# A Three-Helix Minibinder on a DegV Family Protein

The target is a DegV family protein from a marine sediment metagenome, and the sequence shown may be only one of its domains. DegV proteins are known for binding fatty acids. All structures and binding outcomes described here were computed by a prediction model, not measured.

Target sequence: MKKVAIVTDTTACIPQEQVERYNIEVVPVELIFEDKAYRDGIDISPAEFYALLRQAKKLPTTSASSPGPYLEAYYKASQRAKSILCITEPSKFSAMFDSARVAKEMAKATLPNVVIEVLECASAAAGQGLVALAAARASDSGRNLDEIMKTAR

The binder is a 67-residue minibinder built from three helices.

Starting design: SDEEQKELLEENKELIEELDEAEEKGDVKAAGDLFARLSKSFKGYPKVVFILGIFYFRFPLKMLLSQ

In the predicted complex, binder helices 1 and 3 did most of the work. Helix 1 lay along a target helix and the loop after it: binder L9 covered target L53 through L59, binder I16 and L19 met target Y50, and binder D20 formed a salt bridge with target R54. Helix 3 ran deeper. Its F50, I51 and F55 rested on apolar target residues including T62, F93, L31 and F49, while its R58 paired with target D40 and its L61 and L65 reached target P15. This starting design was the first running best.

## 1. I51→T

Consider I51→T, in the middle of binder helix 3, which was predicted to leave binding about unchanged. I51 had packed against target L31, F49, P60, T61 and T62; the smaller, more polar T51 kept only F49 and T62. Nearby, binder F55 picked up contacts with target I44 and D40, which may have made up for part of the loss. The starting design remained the running best.

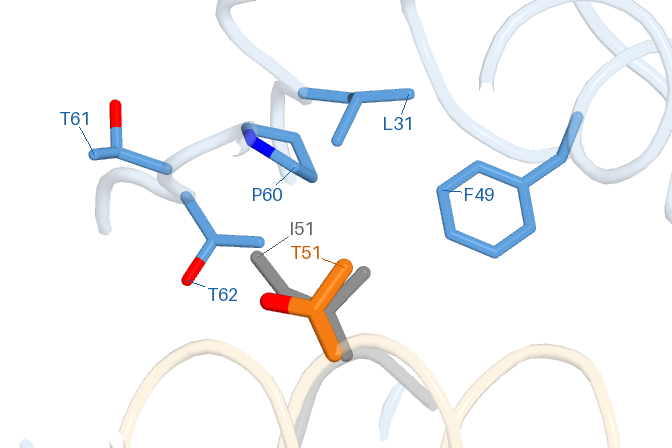
Close-up of binder I51→T, with the old side chain in gray, the new one in orange and target L31, F49, P60, T61 and T62 in blue. Each close-up shows one of several predicted models, with close polar atoms joined by dashes; the discussion ignores those that don't recur across predictions.

## 2. G53→L

The G53→L variant of the binder was predicted to engage the target about as strongly as the running best did. G53, also on helix 3, had only grazed target C13 and A125. L53 packed on A125, but binder L65, further along the helix, lost its contact with target P15. One apolar contact was probably traded for another, with little net effect. The mutation was not kept.

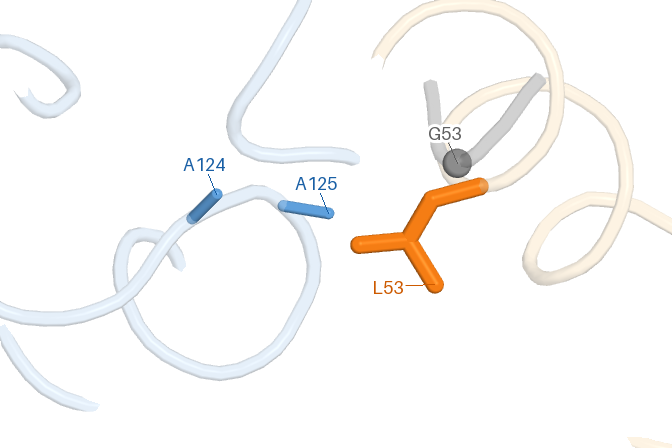
Close-up of binder G53→L beside target A124 and A125.

## 3. K6→N

With K6→N in place, near the start of binder helix 1, the target was predicted to be engaged about as well as by the running best. K6 had been close to target K57 without firm contact. N6 packed on K57, and the backbones of the two residues formed a hydrogen bond; binder D2 also came to rest on target K58. Removing a positive charge next to a lysine is reasonable chemistry, but these gains did not show in the ranking. K6 stayed.

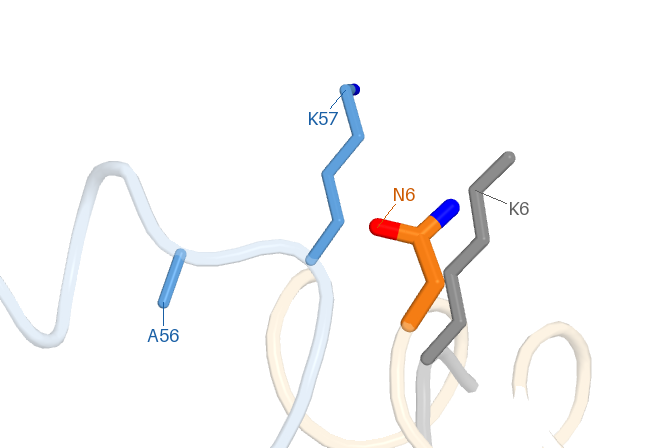
Close-up of binder K6→N beside target A56 and K57.

## 4. D20→I

Consider D20→I, on the face of helix 1 that meets target Y50 and R54, which was predicted to worsen binding. D20 had packed on Y50 and formed a salt bridge with R54. I20 still touched both residues, but an uncharged side chain cannot answer the arginine's positive charge, and this is the likeliest reason for the decline. Binder L9, K13 and I16 also lost contacts with target L53 or R54. D20 was retained.

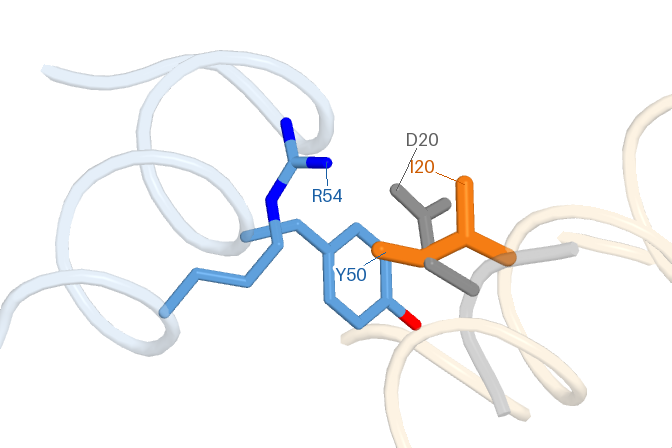
Close-up of binder D20→I beside target Y50 and R54.

## 5. F55→Y with L65→F

This design carried two mutations on helix 3, one mid-helix and one near the binder's end. The F55→Y, L65→F variant of the binder was predicted to engage the target more strongly than the running best did. Y55 kept its predecessor's packing on target L31, P46 and F49, and added a hydrogen bond to target D40. F65 held on to target P15 and extended to Q18, L130 and L133. An aromatic ring with a polar group suits a spot that is apolar but borders an aspartate, and a larger ring suits the leucines, but the pair was tested together and neither can be credited alone. Both were carried forward in a new running best.

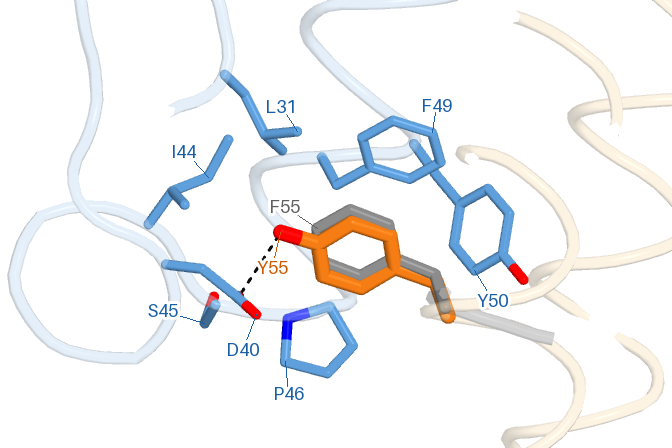
Close-up of binder F55→Y beside target L31, D40, I44, S45, P46, F49 and Y50.

## 6. Q5→I with F50→H

This design changed both ends of the interface: Q5 on helix 1 and F50 on helix 3. With Q5→I and F50→H in place, the target was predicted to be engaged far worse than by the running best. Before the change, Q5 had packed on target L59 and hydrogen-bonded to its backbone, while F50 had packed on target T11, T62, E89, F93 and A124. The model could not place the altered binder with confidence, so there are no new contacts to interpret. Putting a polar histidine where a phenylalanine met apolar residues may have hurt, but the two changes cannot be separated. Neither was kept.

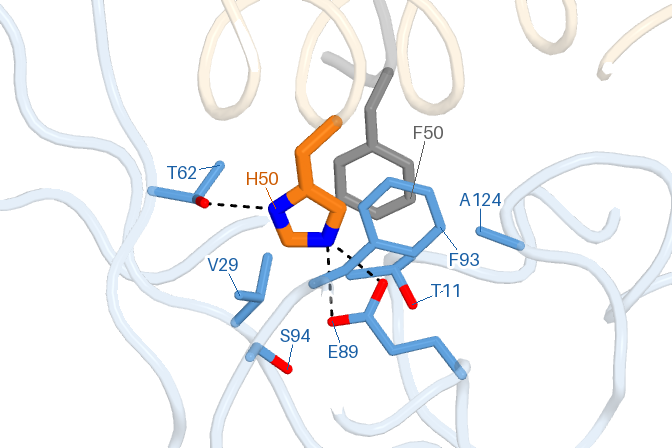
Close-up of binder F50→H beside target T11, V29, T62, E89, F93, S94 and A124.

## 7. F57→G

Consider F57→G, on the part of helix 3 facing the target's alanine-rich stretch, which was predicted to worsen binding. F57 had packed on target A125 and A126. G57, with no side chain to offer, only skimmed C13 and A126, and binder F50 lost its contact with target T62. Loss of a large apolar surface probably contributed in this version of the binder. F57 stayed in the running best.

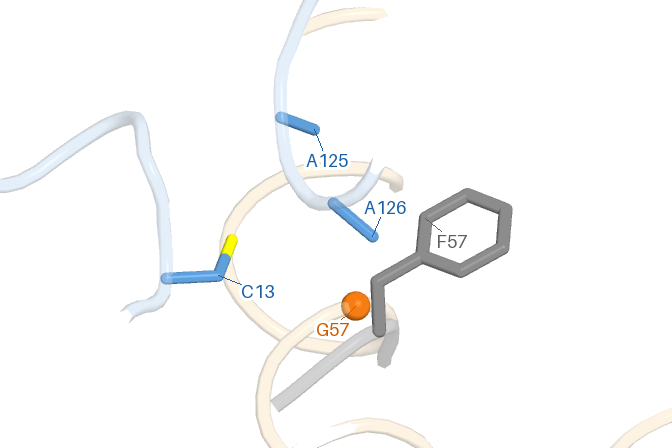
Close-up of binder F57→G beside target C13, A125 and A126.

## 8. V28→E with L61→M

Here one mutation fell on helix 2, at V28, and the other on helix 3, at L61. The V28→E, L61→M variant of the binder was predicted to engage the target more strongly than the running best did. Position 28 had no steady contact with the target before or after. L61 had packed on target C13 and A126; M61 kept both and added P15, G129 and L130. The long, apolar methionine is a plausible source of the gain, though any contribution from E28 remains unresolved. Both mutations joined the running best.

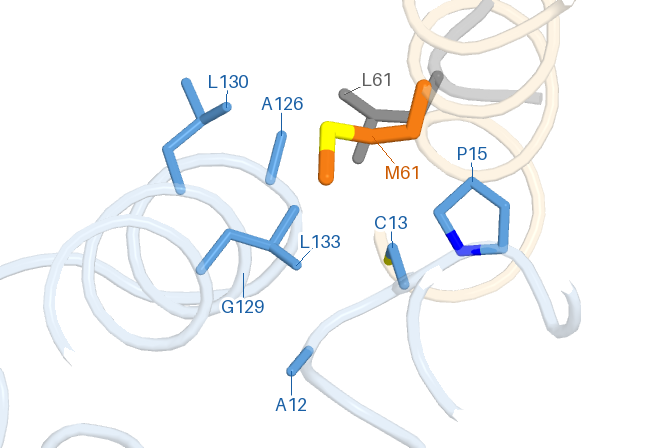
Close-up of binder L61→M beside target A12, C13, P15, A126, G129, L130 and L133.

## 9. L9→K with E23→D

Both mutations in this design lay on helix 1. With L9→K and E23→D in place, the target was predicted to be engaged about as well as by the running best. L9 had covered target L53, A56, K57, K58 and L59; K9 touched only L59, though it hydrogen-bonded to the backbone of A56. D23, one carbon shorter than E23, still packed on target Y50 but lost its hydrogen bond. On helix 3, binder K47 gained contacts with target T61 and T62, while F50 lost T62, F93 and A124. These mixed changes fit a level result without explaining it. The running best was unchanged.

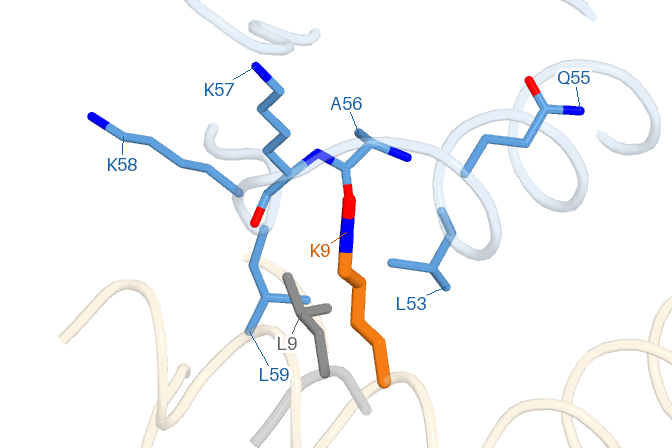
Close-up of binder L9→K beside target L53, Q55, A56, K57, K58 and L59.

## 10. K47→H with L52→R

This design altered two positions near the start of helix 3. Consider K47→H with L52→R, which was predicted to worsen binding greatly. K47 had made only marginal contact with target K92 and F93, while L52 had packed on target F49. As with the Q5→I, F50→H design, the model gave no dependable placement, so the new contacts are unknown. A charged arginine in place of a leucine beside a phenylalanine is a reasonable suspect, but the design does not isolate it. Both original residues stayed.

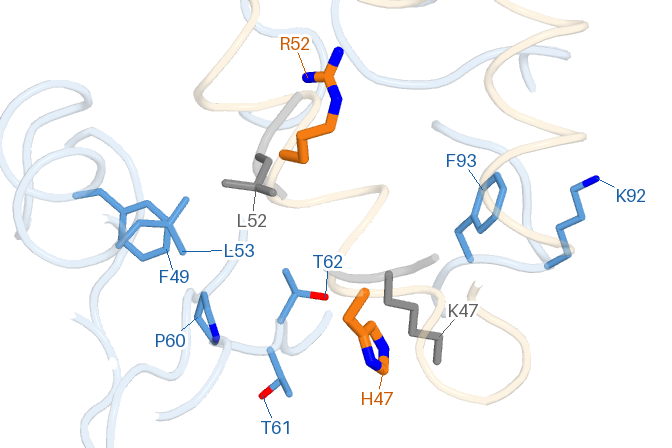
Close-up of binder K47→H and L52→R beside target F49, L53, P60, T61, T62, K92 and F93.

## 11. F50→W

The F50→W variant of the binder was predicted to engage the target more strongly than the running best did. W50 kept the packing on target T11, T62, E89 and F93 and gave up A124; binder F57 also lost A125. The list of contacts therefore shrank, and does not itself explain the gain. Tryptophan's larger aromatic surface may have made the remaining contacts more favorable. W50 entered the running best.

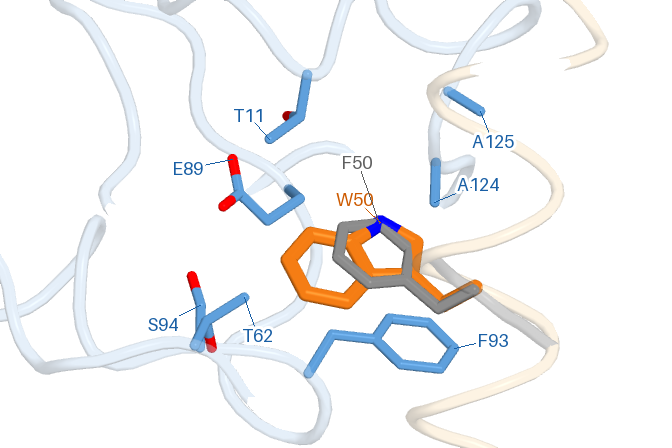
Close-up of binder F50→W beside target T11, T62, E89, F93, S94, A124 and A125.

## 12. K47→Q with W50→F

This design returned position 50 to phenylalanine and also changed K47. With K47→Q and W50→F in place, the target was predicted to be engaged worse than by the running best. Q47 packed on target T61, but F50 now touched only T11, where W50 had also reached T62, E89 and F93. Further along helix 3, binder R58 lost both its salt bridge with target D40 and its hydrogen bond to the backbone of T10. The smaller ring may have held this region less well, though K47→Q could share the blame. W50 and K47 were retained.

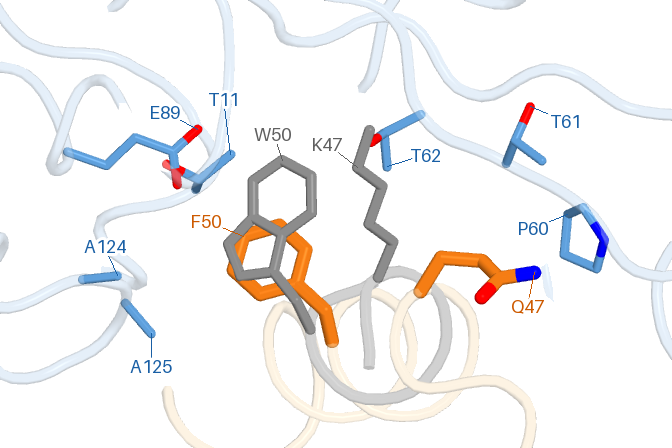
Close-up of binder W50→F and K47→Q beside target T11, P60, T61, T62, E89, A124 and A125.

## 13. I51→V

Consider I51→V, which was predicted to worsen binding greatly. I51 had packed on target L31, F49, P60, T61 and T62; V51, shorter by one carbon, kept only F49. Lost apolar packing points in the right direction, but it hardly accounts for so large a drop, since I51→T had been roughly neutral in the starting design. The surrounding binder had changed since then, and the contacts do not settle the matter. I51 stayed.

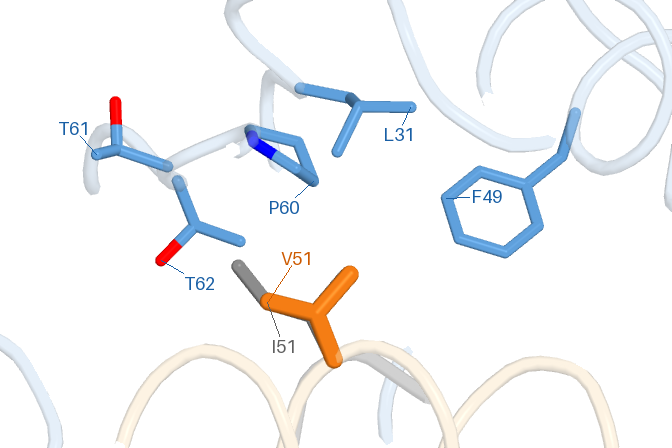
Close-up of binder I51→V beside target L31, F49, P60, T61 and T62.

## 14. R58→K

The R58→K variant of the binder was predicted to engage the target more strongly than the running best did. K58 reproduced every contact of R58: packing on target C13, the salt bridge with D40 and the hydrogen bond to the backbone of T10. Binder F57 also regained target A125. Keeping the positive charge opposite D40 explains why the swap was tolerated, but not clearly why it helped. K58 became part of the running best.

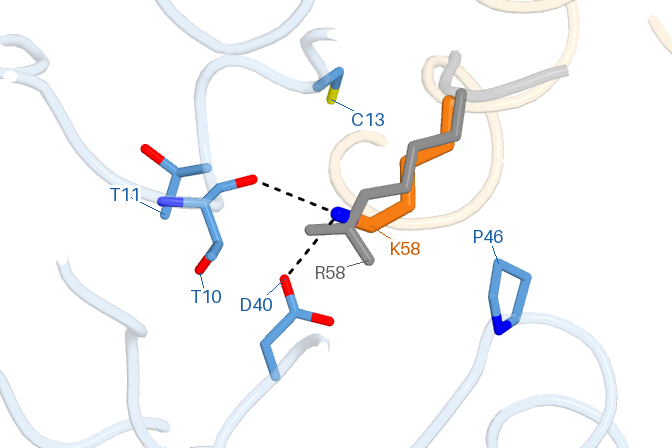
Close-up of binder R58→K beside target T10, T11, C13, D40 and P46.

## 15. L9→Q with E17→K

Both mutations in this design were on helix 1. With L9→Q and E17→K in place, the target was predicted to be engaged about as well as by the running best. Q9 gave up L9's broad packing on target L53 to L59 for contact with R54 and a hydrogen bond to its backbone. K17 placed a second positive charge near R54, and binder D20 lost its salt bridge there. Like charges should be unfavorable, yet no clear penalty appeared. Neither mutation was kept.

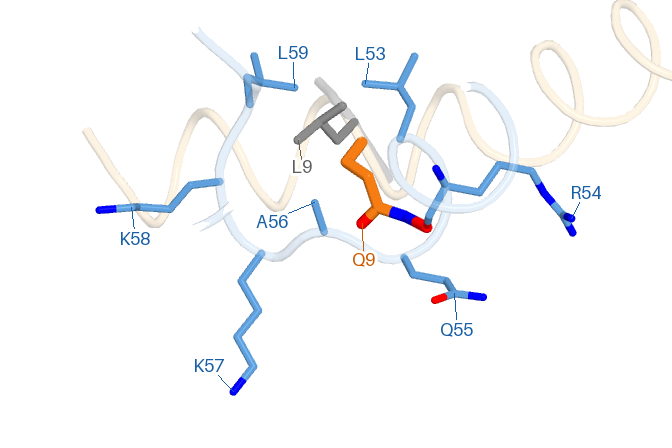
Close-up of binder L9→Q beside target L53, R54, Q55, A56, K57, K58 and L59.

## 16. V48→A

Consider V48→A, early in helix 3, which was predicted to leave binding about unchanged. V48 had packed on target L59, and so did the smaller A48. Binder L52 lost its contact with target F49, without a visible cost. A small apolar side chain was apparently enough at this edge. V48 remained.

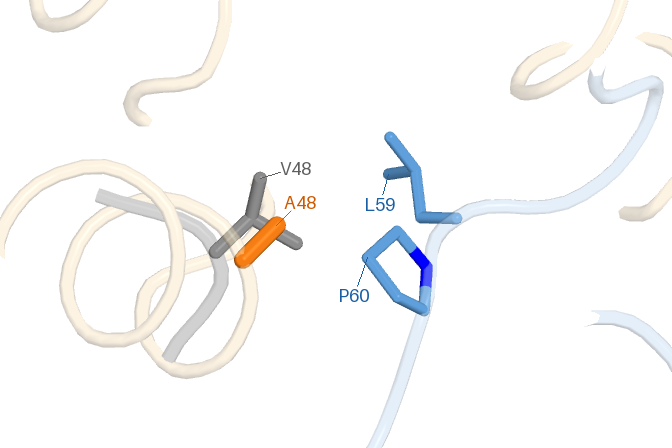
Close-up of binder V48→A beside target L59 and P60.

## 17. I54→V with F57→G

This design trimmed two neighboring side chains on helix 3. The I54→V, F57→G variant of the binder was predicted to engage the target about as strongly as the running best did. V54 kept I54's contact with target T11, while G57 again lost the firm packing on A125 and A126. Binder W50 gained target S94. F57→G alone had been unfavorable in an earlier version; either I54→V or the altered surroundings might have offset that cost. The running best stood.

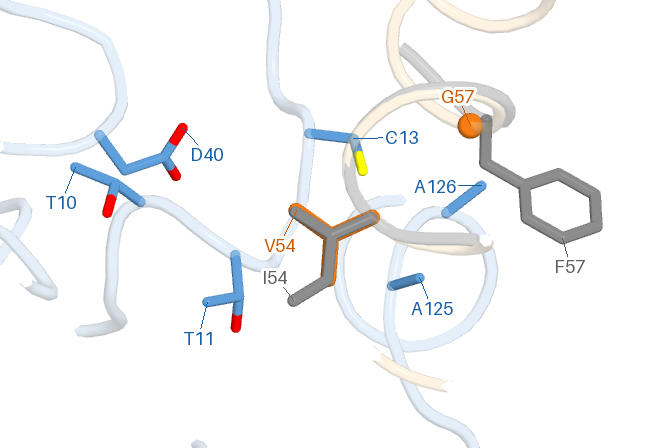
Close-up of binder I54→V and F57→G beside target T10, T11, C13, D40, A125 and A126.

## The best design

The overall best was the R58→K design, which carried V28→E, F50→W, F55→Y, R58→K, L61→M and L65→F. It was predicted to bind far better than the starting design.

Final design: SDEEQKELLEENKELIEELDEAEEKGDEKAAGDLFARLSKSFKGYPKVVWILGIYYFKFPMKMLFSQ

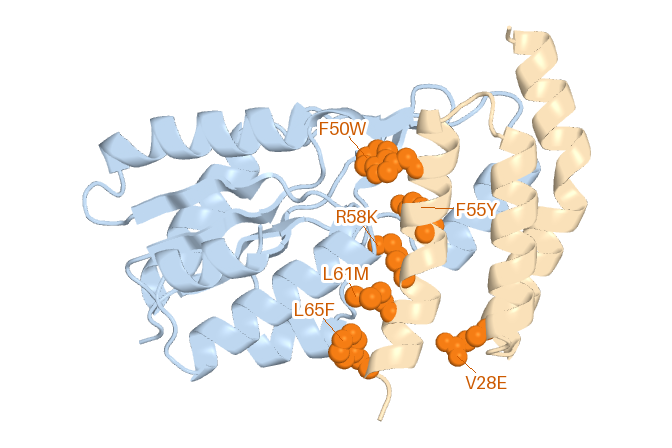
The whole final complex, with the target in pale blue, the binder in pale orange and the side chains that differ from the start as orange spheres.

## What this target wants from a binder

The predictions favor a third helix rich in large apolar and aromatic side chains. Position 50 is the clearest case: tryptophan outranked phenylalanine against target T11, T62, E89 and F93. Position 51 is best left as isoleucine, since valine was strongly disfavored, although threonine was neutral in an earlier background. Tyrosine at 55, methionine at 61 and phenylalanine at 65 match an apolar surface running from target F49 to P15 and L130, but each arrived with a partner, so their separate worth is uncertain. At 57, phenylalanine is the safer choice, though glycine was not always costly.

Charge matters at two places. Position 58 wants a positive side chain facing target D40, with lysine preferred to arginine. Position 20 favors aspartate over isoleucine near target R54, even though one design lost that salt bridge without a clear penalty.

Helix 1 is more forgiving at its edge: position 6 accepted asparagine, and position 9 accepted lysine or glutamine in paired designs. Positions 48 and 53 also tolerated change. The designs to be wary of put histidine at 50 or arginine at 52; both fared very badly, though each included a second mutation that may have contributed.